# Mutating a helical minibinder against an HNHc domain protein

A tryptophan in a loop was the only aromatic residue of the binding site on the target, an HNHc domain containing protein. The rest of the site combined a helical face with further loop residues. All structures and outcomes below were computed, so they forecast binding and do not measure it.

Target sequence: MQRPKHSYVRSPTLLRNAREIPCQHCGADDGTVVAAHANWGGGRGRSIKADDNLIASLCFLCHAELDQGKNMSKIDRQAMWVAAHLKTCSKLILLGLWPDKVPISALMATGLISD

Starting binder, 77 residues: DFKEFLKLLDKLLDKATTSKSYAKVISLAAALAVYIFGKAGGKENATLKEVEKLVEKYMKEHPEVLEEMEKILEELQ

Structure prediction before any mutation:
Amino acid sequence: MQRPKHSYVRSPTLLRNAREIPCQHCGADDGTVVAAHANWGGGRGRSIKADDNLIASLCFLCHAELDQGKNMSKIDRQAMWVAAHLKTCSKLILLGLWPDKVPISALMATGLISD
Amino acid sequence: DFKEFLKLLDKLLDKATTSKSYAKVISLAAALAVYIFGKAGGKENATLKEVEKLVEKYMKEHPEVLEEMEKILEELQ
């Protein structure tokens, strides 16, 4: 008996396109930019919340700082990621690189907007 | 229009460099998200087409939004 599967947003095209713009935190265009997925809203070890529409284009260094950096508080890292996410969405939409089938996520559902 | 909104939002996010300045920009985005996703039936996700239509409707209902965004941009300088 299989459990019902979680419905995920998946878009290889979006992830590929997110690598083609500069880092949306520091502006680096150094070949290390990845589509960095969000990892909050329920604890990283408890859920698989790696939907492809919750991504930010980040270079290796900014991604590492957001994931495990010691120079910023947890709240500051969350705000930094949200800002990078919004810039990523805006850039890809303006360039015509956000796939029509991929939805825009409500940031409120992630708890990022609460104080 | 939608593209003008996105360009201005991008400028605001470029100027925001601290958690306090991010909070101003994120609060603006949050207010818009409440409007959009409330009108979309409370969905956690909306299509790009739905977001485009709702942002344009919001801007017609609130013609001062672009001016307010520009004022925030000036404050972040």
């Amino acid at each position: 008996m299989q459990r019902p599967k979680h419905s995920y947003v998946r878009s290889p095209t979006l992830l590929r396109n997110a690598r083609e713009i500069p880092c949306q935190h520091c502006g680096a265009d150094d070949g290390t930019v990845v589509a960095a997925h969000a990892n909050w809203g329920g604890g990283r070890g408890r859920s698989i919340k790696a939907d492809d529409n919750l991504i930010a284009s980040l270079c290796f260094l900014c991604h590492a700082e957001l994931d495990q950096g010691k120079n910023m508080s947890k709240i500051d890292r969350q705000a930094m990621w949200v800002a990078a996410h919004l810039k990523t969405c805006s850039k890809l939409i303006l360039l015509g690189l956000w796939p029509d089938k991929v939805p825009i996520s409500a940031l409120m559902a992630t708890g990022l907007i609460s104080d | 229009d939608f593209k003008e909104f996105l360009k201005l939002l991008d400028k605001l996010l470029d100027k925001a460099t601290t958690s306090k300045s991010y909070a101003k920009v994120i609060s603006l985005a949050a207010a818009l998200a409440v409007y959009i996703f409330g009108k979309a039936g409370g969905k956690e996700n909306a299509t790009l087409k739905e977001v485009e239509k709702l942002v344009e409707k919001y801007m017609k209902e609130h013609p001062e939004v672009l001016e307010e965004m520009e004022k925030i941009l000036e404050e972040l300088q």

The binder's first helix lay along the target from Ala83 to Leu94, and its second ran from the target's Ala79 toward Ala106. A loop then met the target around Ile104, and Leu48 of the binder's third helix rested against the target's Trp98. Each step was made on, and compared with, the incumbent, the best design up to that point.

## Step 1: K43R

K43R was computed to be neutral and was not kept. The binder's loop residue Lys43 had only grazed the target's Ala106, and arginine, with the same charge, found no lasting partner.

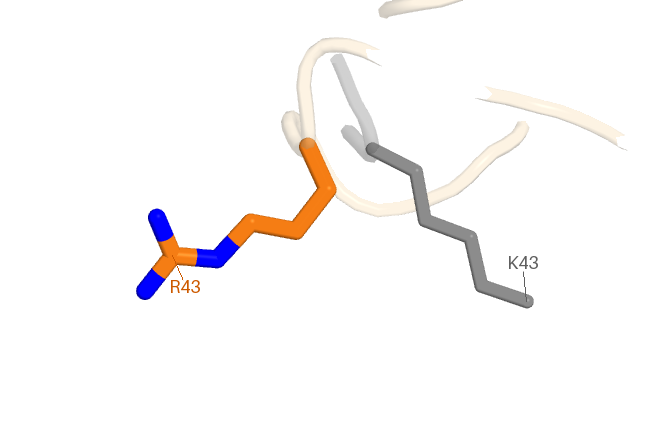
K43R, with no target residue near enough to draw; close-ups show old side chains in gray, new ones in orange and target residues in blue. In every panel, a dashed line is a polar contact in that particular model; a bond that most other predictions lack is treated as absent in the text.

## Step 2: Y22W

Y22W ranked level with the incumbent and was dropped. In the binder's second helix, Tyr22 had covered the target's Ala79, Met80 and Ala83. Tryptophan retained only the latter two, so its larger ring bought no further contact.

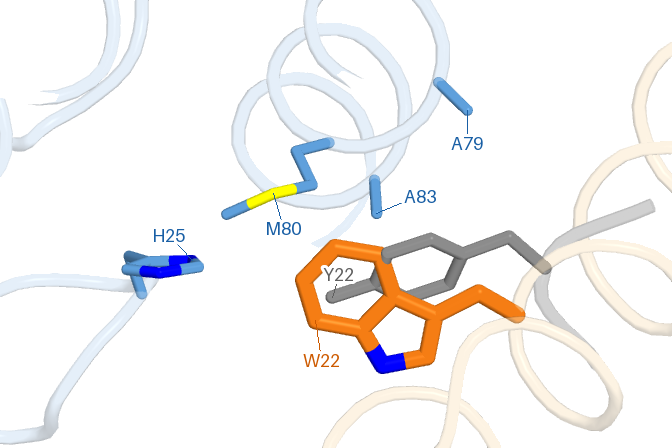
Y22W beside the target's His25, Ala79, Met80 and Ala83.

## Step 3: D10I

D10I was computed to be favorable and became the incumbent. Asp10, in the binder's first helix, had formed a salt bridge with the target's Lys91, whereas isoleucine packed against both Ser90 and Lys91. Lysine has a long hydrocarbon stem, and covering it was probably worth more than an ion pair competing with water.

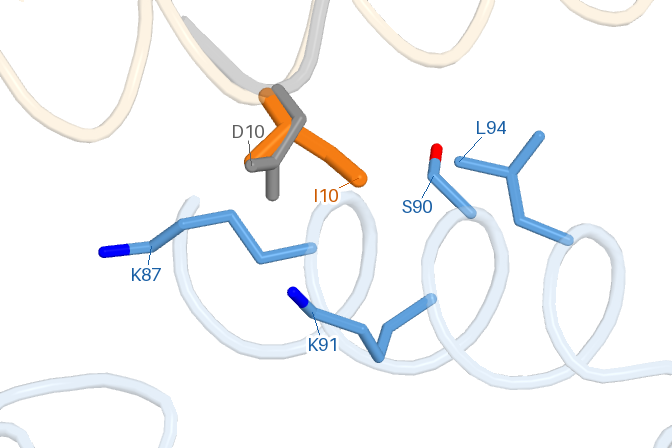
D10I with the target's Lys87, Ser90, Lys91 and Leu94.

## Step 4: K3R+Y22L

K3R+Y22L ranked higher, and both mutations were carried forward. In the first helix, Arg3 preserved lysine's packing on the target's Leu94 and added a hydrogen bond to its backbone. The binder's Tyr22, by then touching only the target's Ala83, gave way to a leucine against Ala79. The extra bond or a better nonpolar fit could have produced the gain, but the two were not separated.

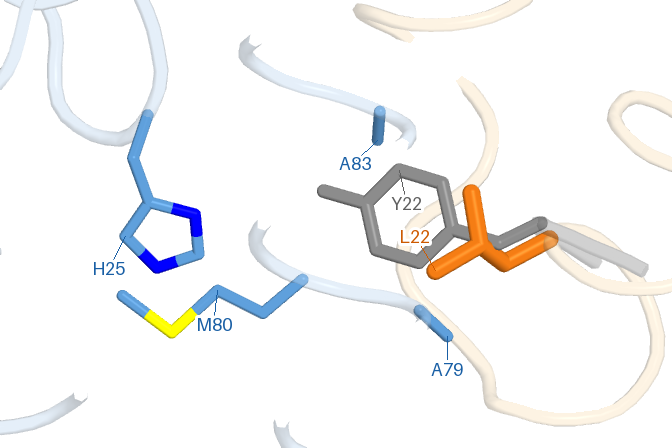
Y22L among the target's His25, Ala79, Met80 and Ala83.

## Step 5: A30R+F37H

A30R+F37H was expected to help, and this second-helix pair entered the incumbent. Ala30 had touched the target's Ile113; the longer arginine lay against Thr110 and hydrogen-bonded to its backbone. Phe37 had spanned the target's Ile104, Ser105 and Ala106, while histidine sat on Ala106 and Leu107. Arginine is a good donor for exposed backbone carbonyls, though neither mutation could be credited alone.

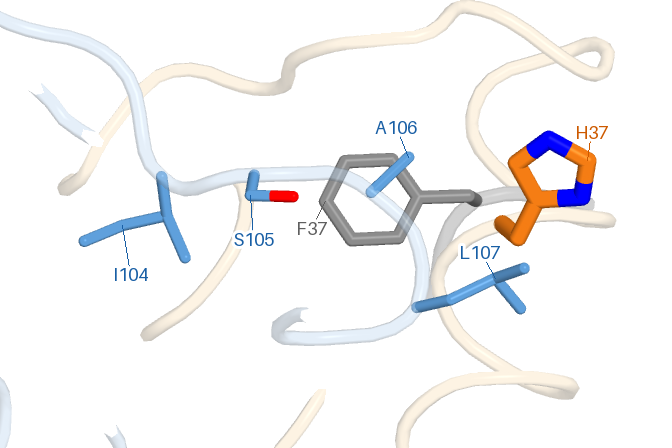
F37H against the target's Ile104 to Leu107.

## Step 6: H37F+A40L

The ranking was essentially unchanged by H37F+A40L, which was discarded. The restored phenylalanine exchanged the target's Leu107 for Ser105 and Ala109 while keeping Ala106, suggesting that either ring could serve. Position 40, also in the second helix, made no stable contact as alanine or leucine.

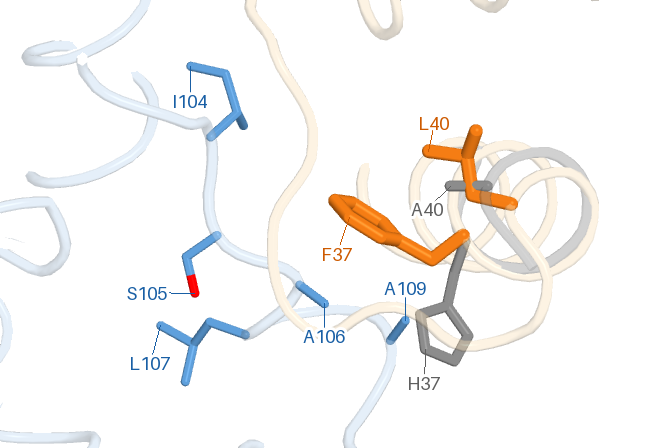
H37F+A40L near the target's Ile104 to Leu107 and Ala109.

## Step 7: N45Y

N45Y was expected neither to help nor to hurt, and asparagine stayed. In the binder's loop, Asn45 had hydrogen-bonded to the target's Asn53 and touched Pro103. Tyrosine kept both partners, reached Val9 and Ser105, and bonded to Asp51. However, the binder's Glu44 lost its backbone bond to the target's Ala106, possibly offsetting these additions.

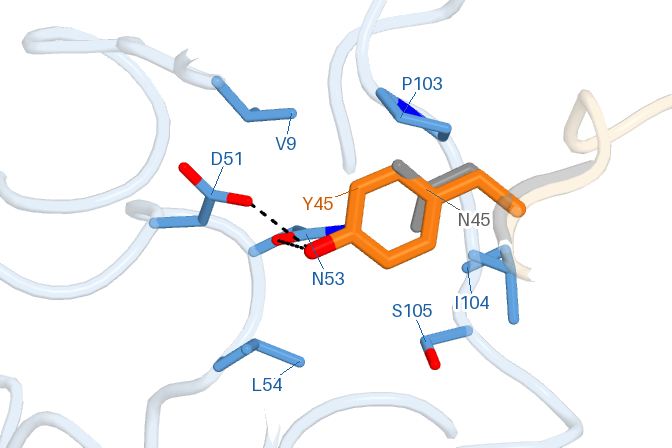
N45Y with the target's Val9, Asp51, Asn53, Pro103 and Ser105.

## Step 8: L13F+A33L

L13F+A33L ranked alongside the incumbent and was set aside. In the first helix, phenylalanine met the same target residues as Leu13: Ala83, Leu86 and Lys87. In the second, Leu33 traded alanine's contacts with the target's Leu107 and Met108 for Ala109, so added bulk merely relocated the packing.

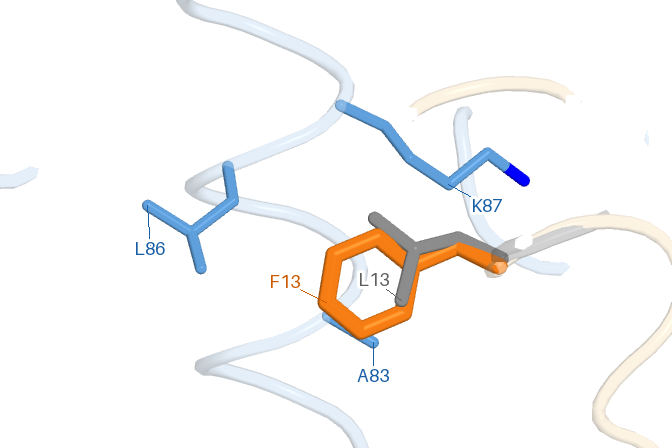
L13F facing the target's Ala83, Leu86 and Lys87.

## Step 9: V34M+N45Y

No clear change was computed for V34M+N45Y, and neither was adopted. Methionine, like valine before it, only brushed the target's Leu107 from the second helix. Tyr45 again spread across the target's loops, bonding to Asp51 instead of Asn53. The contacts did not explain why this wider footprint brought nothing.

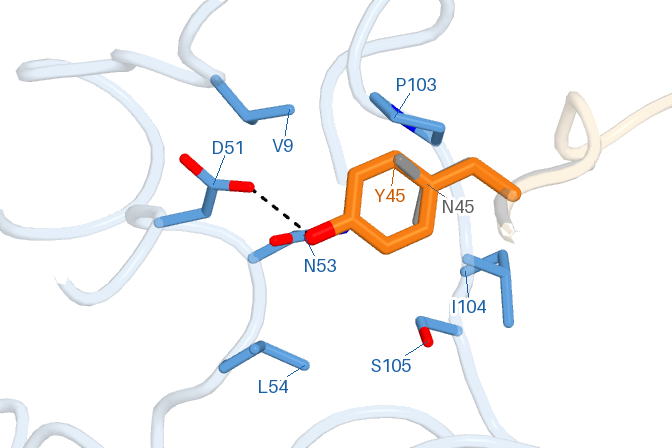
N45Y near the target's Val9, Asp51, Asn53 and Pro103.

## Step 10: L6H+K7E

L6H+K7E, both in the first helix, was computed to be neutral and went no further. Histidine preserved leucine's packing on the target's Ser90, Ile93 and Leu94 and added a hydrogen bond to Ser90, although the binder's Asn45 lost its bond to the target's Asn53. Glu7 touched the target's Leu94 as lysine had, suggesting a contact indifferent to charge.

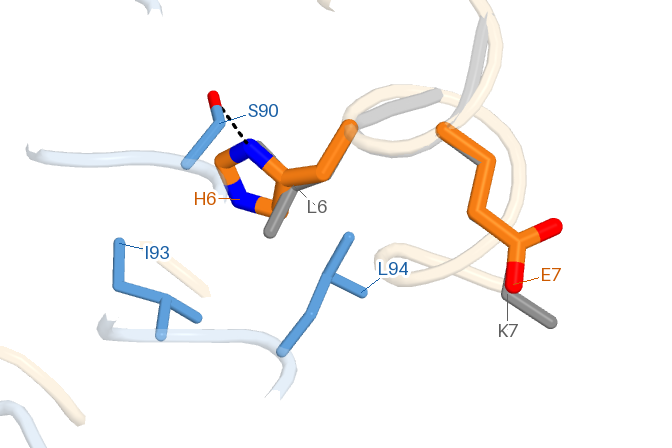
L6H+K7E beside the target's Ser90, Ile93 and Leu94.

## Step 11: R30T+A33M

R30T+A33M ranked neither higher nor lower, leaving the incumbent in place. Threonine gave up arginine's bond to the target's Thr110 and touched Ile113. Met33 kept the target's Met108 and exchanged Leu107 for Ala106. Either the arginine's bond was dispensable or methionine compensated for it.

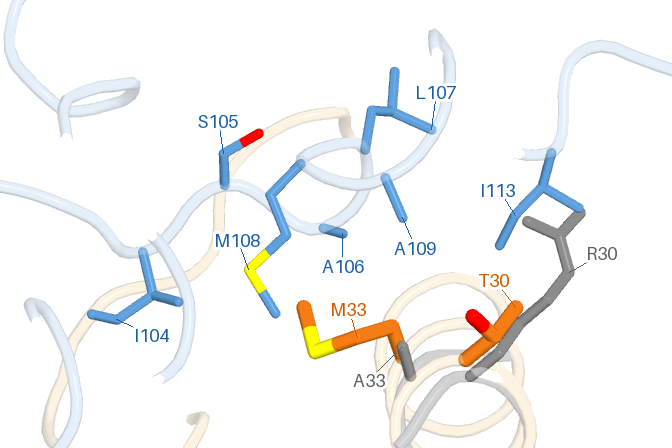
R30T+A33M along the target's Ile104 to Ala109 and Ile113.

## Step 12: A33L

Alone, A33L had no clear predicted effect and was not retained. Leucine shifted the contact from the target's Leu107 and Met108 to Met108 and Ala109. The binder's Arg30 and His37 each lost a packing contact, as though the larger side chain gained room at their expense.

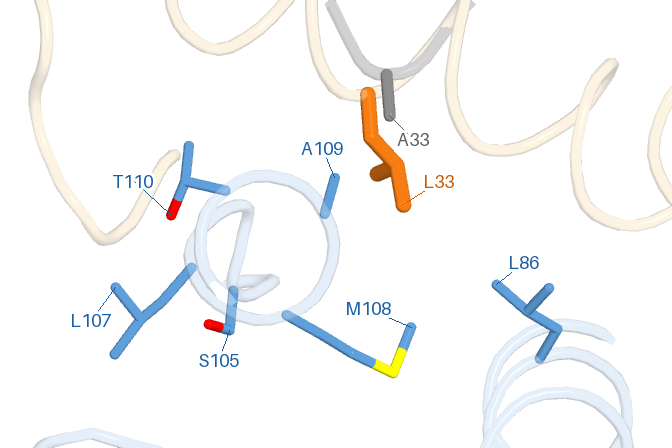
A33L with the target's Leu86 and Leu107 to Thr110.

## Step 13: L6H+L22I

L6H+L22I tied approximately with the incumbent, which stood. His6 again added a bond to the target's Ser90, and Ile22 touched Ala79 and Met80 where leucine had touched Ala79 and Ala83. The binder's second helix gained contacts, but its loop lost hydrogen bonds to the target's Asn53, Ile104 and Ala106. These changes may have cancelled.

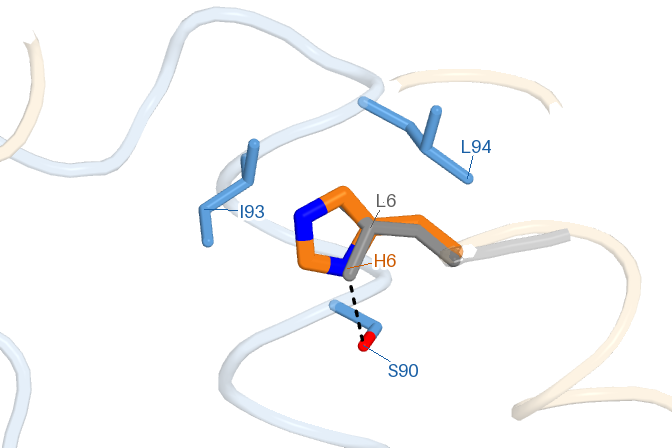
L6H against the target's Ser90, Ile93 and Leu94.

## Step 14: L22N+H37L

L22N+H37L was computed to be unfavorable and was rejected. Asparagine scarcely reached the target's Ala79 and Ala83, where leucine had packed, and Leu37 held the target's Leu107 but lost histidine's contact with Ala106. A short amide is a poor match for methyl groups, but losing the ring at position 37 could equally have been responsible.

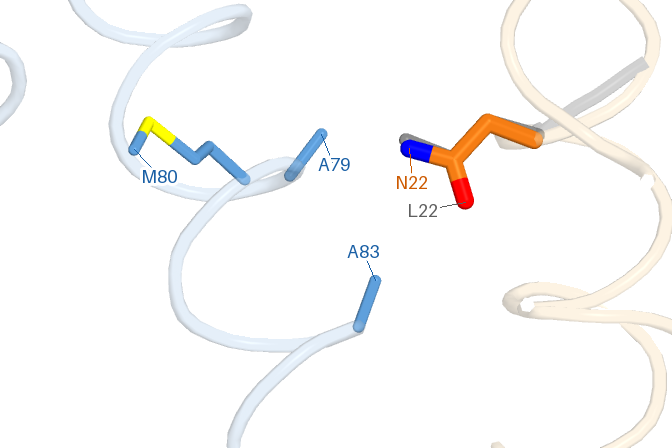
L22N opposite the target's Ala79, Met80 and Ala83.

## Step 15: L22I+K43Q

L22I+K43Q was expected to make little difference and was left out. Isoleucine again swapped the target's Ala83 for Met80, keeping a nonpolar contact with Ala79. Gln43 lost only lysine's marginal touch on the target's Ala106.

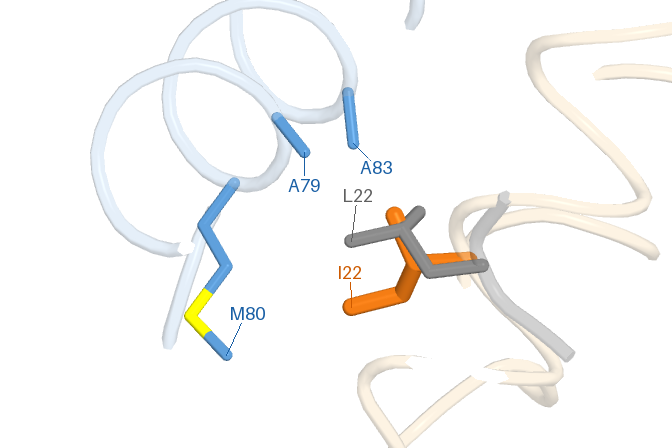
L22I beside the target's Ala79, Met80 and Ala83.

## Step 16: L13F

By itself, L13F ranked about the same, so leucine remained. The ring covered the same Ala83, Leu86 and Lys87 of the target, while the binder's Leu22 lost the target's Ala83 and its Leu32 gained Met108. Leucine apparently filled this patch adequately.

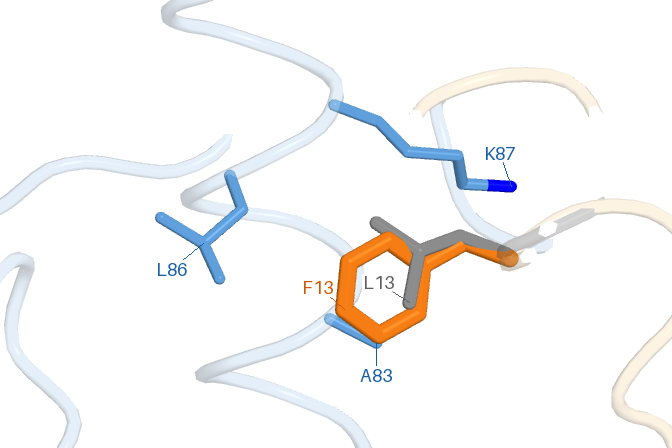
L13F with the target's Ala83, Leu86 and Lys87.

## Step 17: S19K+A46S

S19K+A46S was expected to hurt severely and was rejected. Ser19, in the second helix, had hydrogen-bonded to the target's Asp76, and the loop's Ala46 had paired its backbone with the target's Ile104. The variant could not be placed reliably, so its contacts were unknown. Lysine might have been too long despite its complementary charge, or serine might have disturbed the loop.

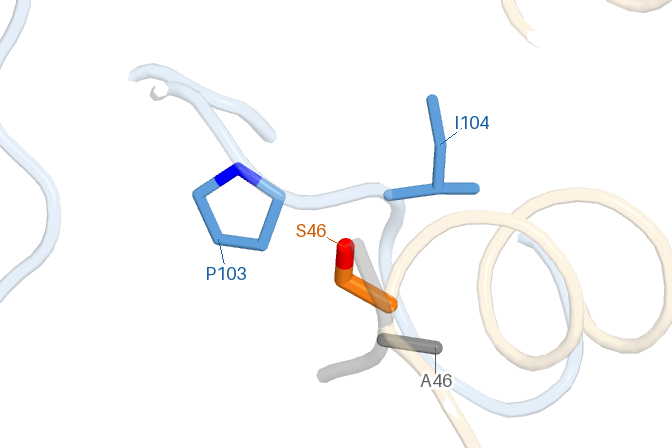
A46S, overlaid on the earlier design's pose, with the target's Pro103 and Ile104.

## Step 18: T47S

T47S was computed to be neutral and was not taken up. Both residues at this loop position only skimmed the target's Pro103, so the missing methyl group probably mattered little.

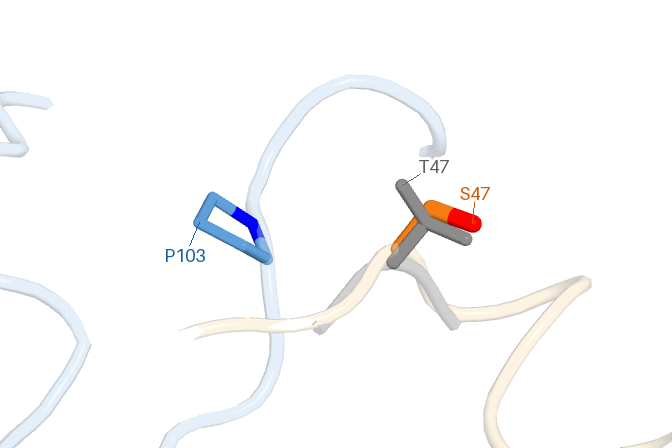
T47S near the target's Pro103.

## Step 19: S19T

With S19T the ranking hardly moved, and serine was kept. Threonine lost the hydrogen bond to the target's Asp76 and made only a glancing contact. Loss of that bond alone was therefore unlikely to explain step 17.

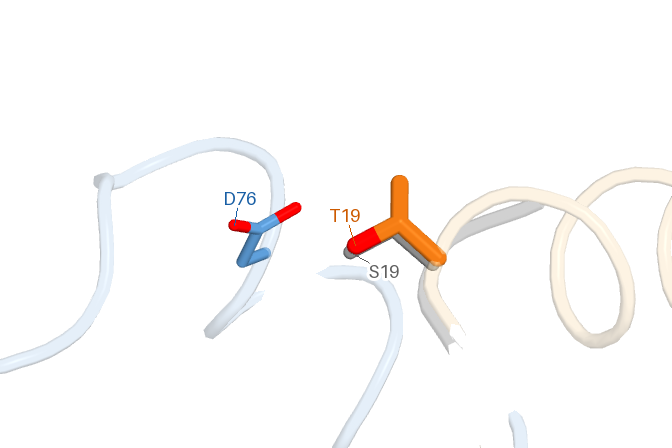
S19T beside the target's Asp76.

## What the target favored

The best design, from step 5, carried K3R+D10I+Y22L+A30R+F37H. It ranked far higher than the start, with a confidently predicted interface.

Final binder: DFREFLKLLIKLLDKATTSKSLAKVISLARALAVYIHGKAGGKENATLKEVEKLVEKYMKEHPEVLEEMEKILEELQ

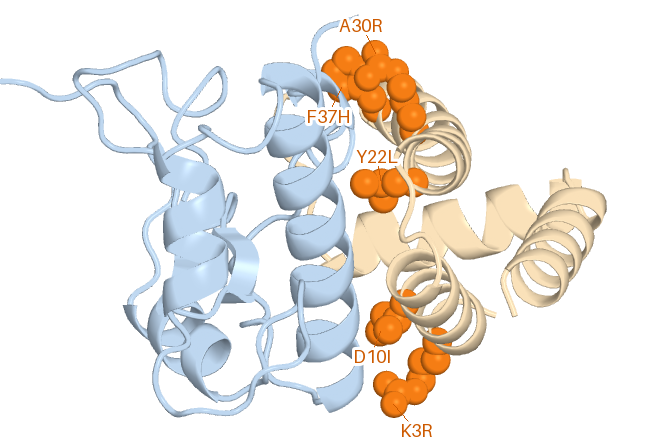
The final complex, with the target pale blue, the binder pale orange and side chains differing from the start as orange spheres.

The predictions favored nonpolar coverage of the target's helical face by binder positions 2, 6, 10, 13, 22 and 26, although histidine was tolerated at 6. The clearest preference, the only gain isolated to one mutation, was isoleucine over aspartate at 10. The binder's Asp14 retained a salt bridge with the target's Lys87, and its Leu48 and Val51 covered the target's Ile104, though none of these was varied.

Along the target's loop, the favored design placed a ring at binder position 37 and paired the backbones of 44 and 46 with the target's Ala106 and Ile104. Arginines at 3 and 30 bonded to the target's backbone, but their individual value was unresolved. Extra bulk at 13, 33 or 45 brought no predicted benefit, nor did changes at the peripheral 34, 40, 43 and 47. The combinations to avoid were L22N+H37L and especially S19K+A46S, so the predictions favored keeping 22 hydrophobic, 37 aromatic, 19 small and 46 an alanine.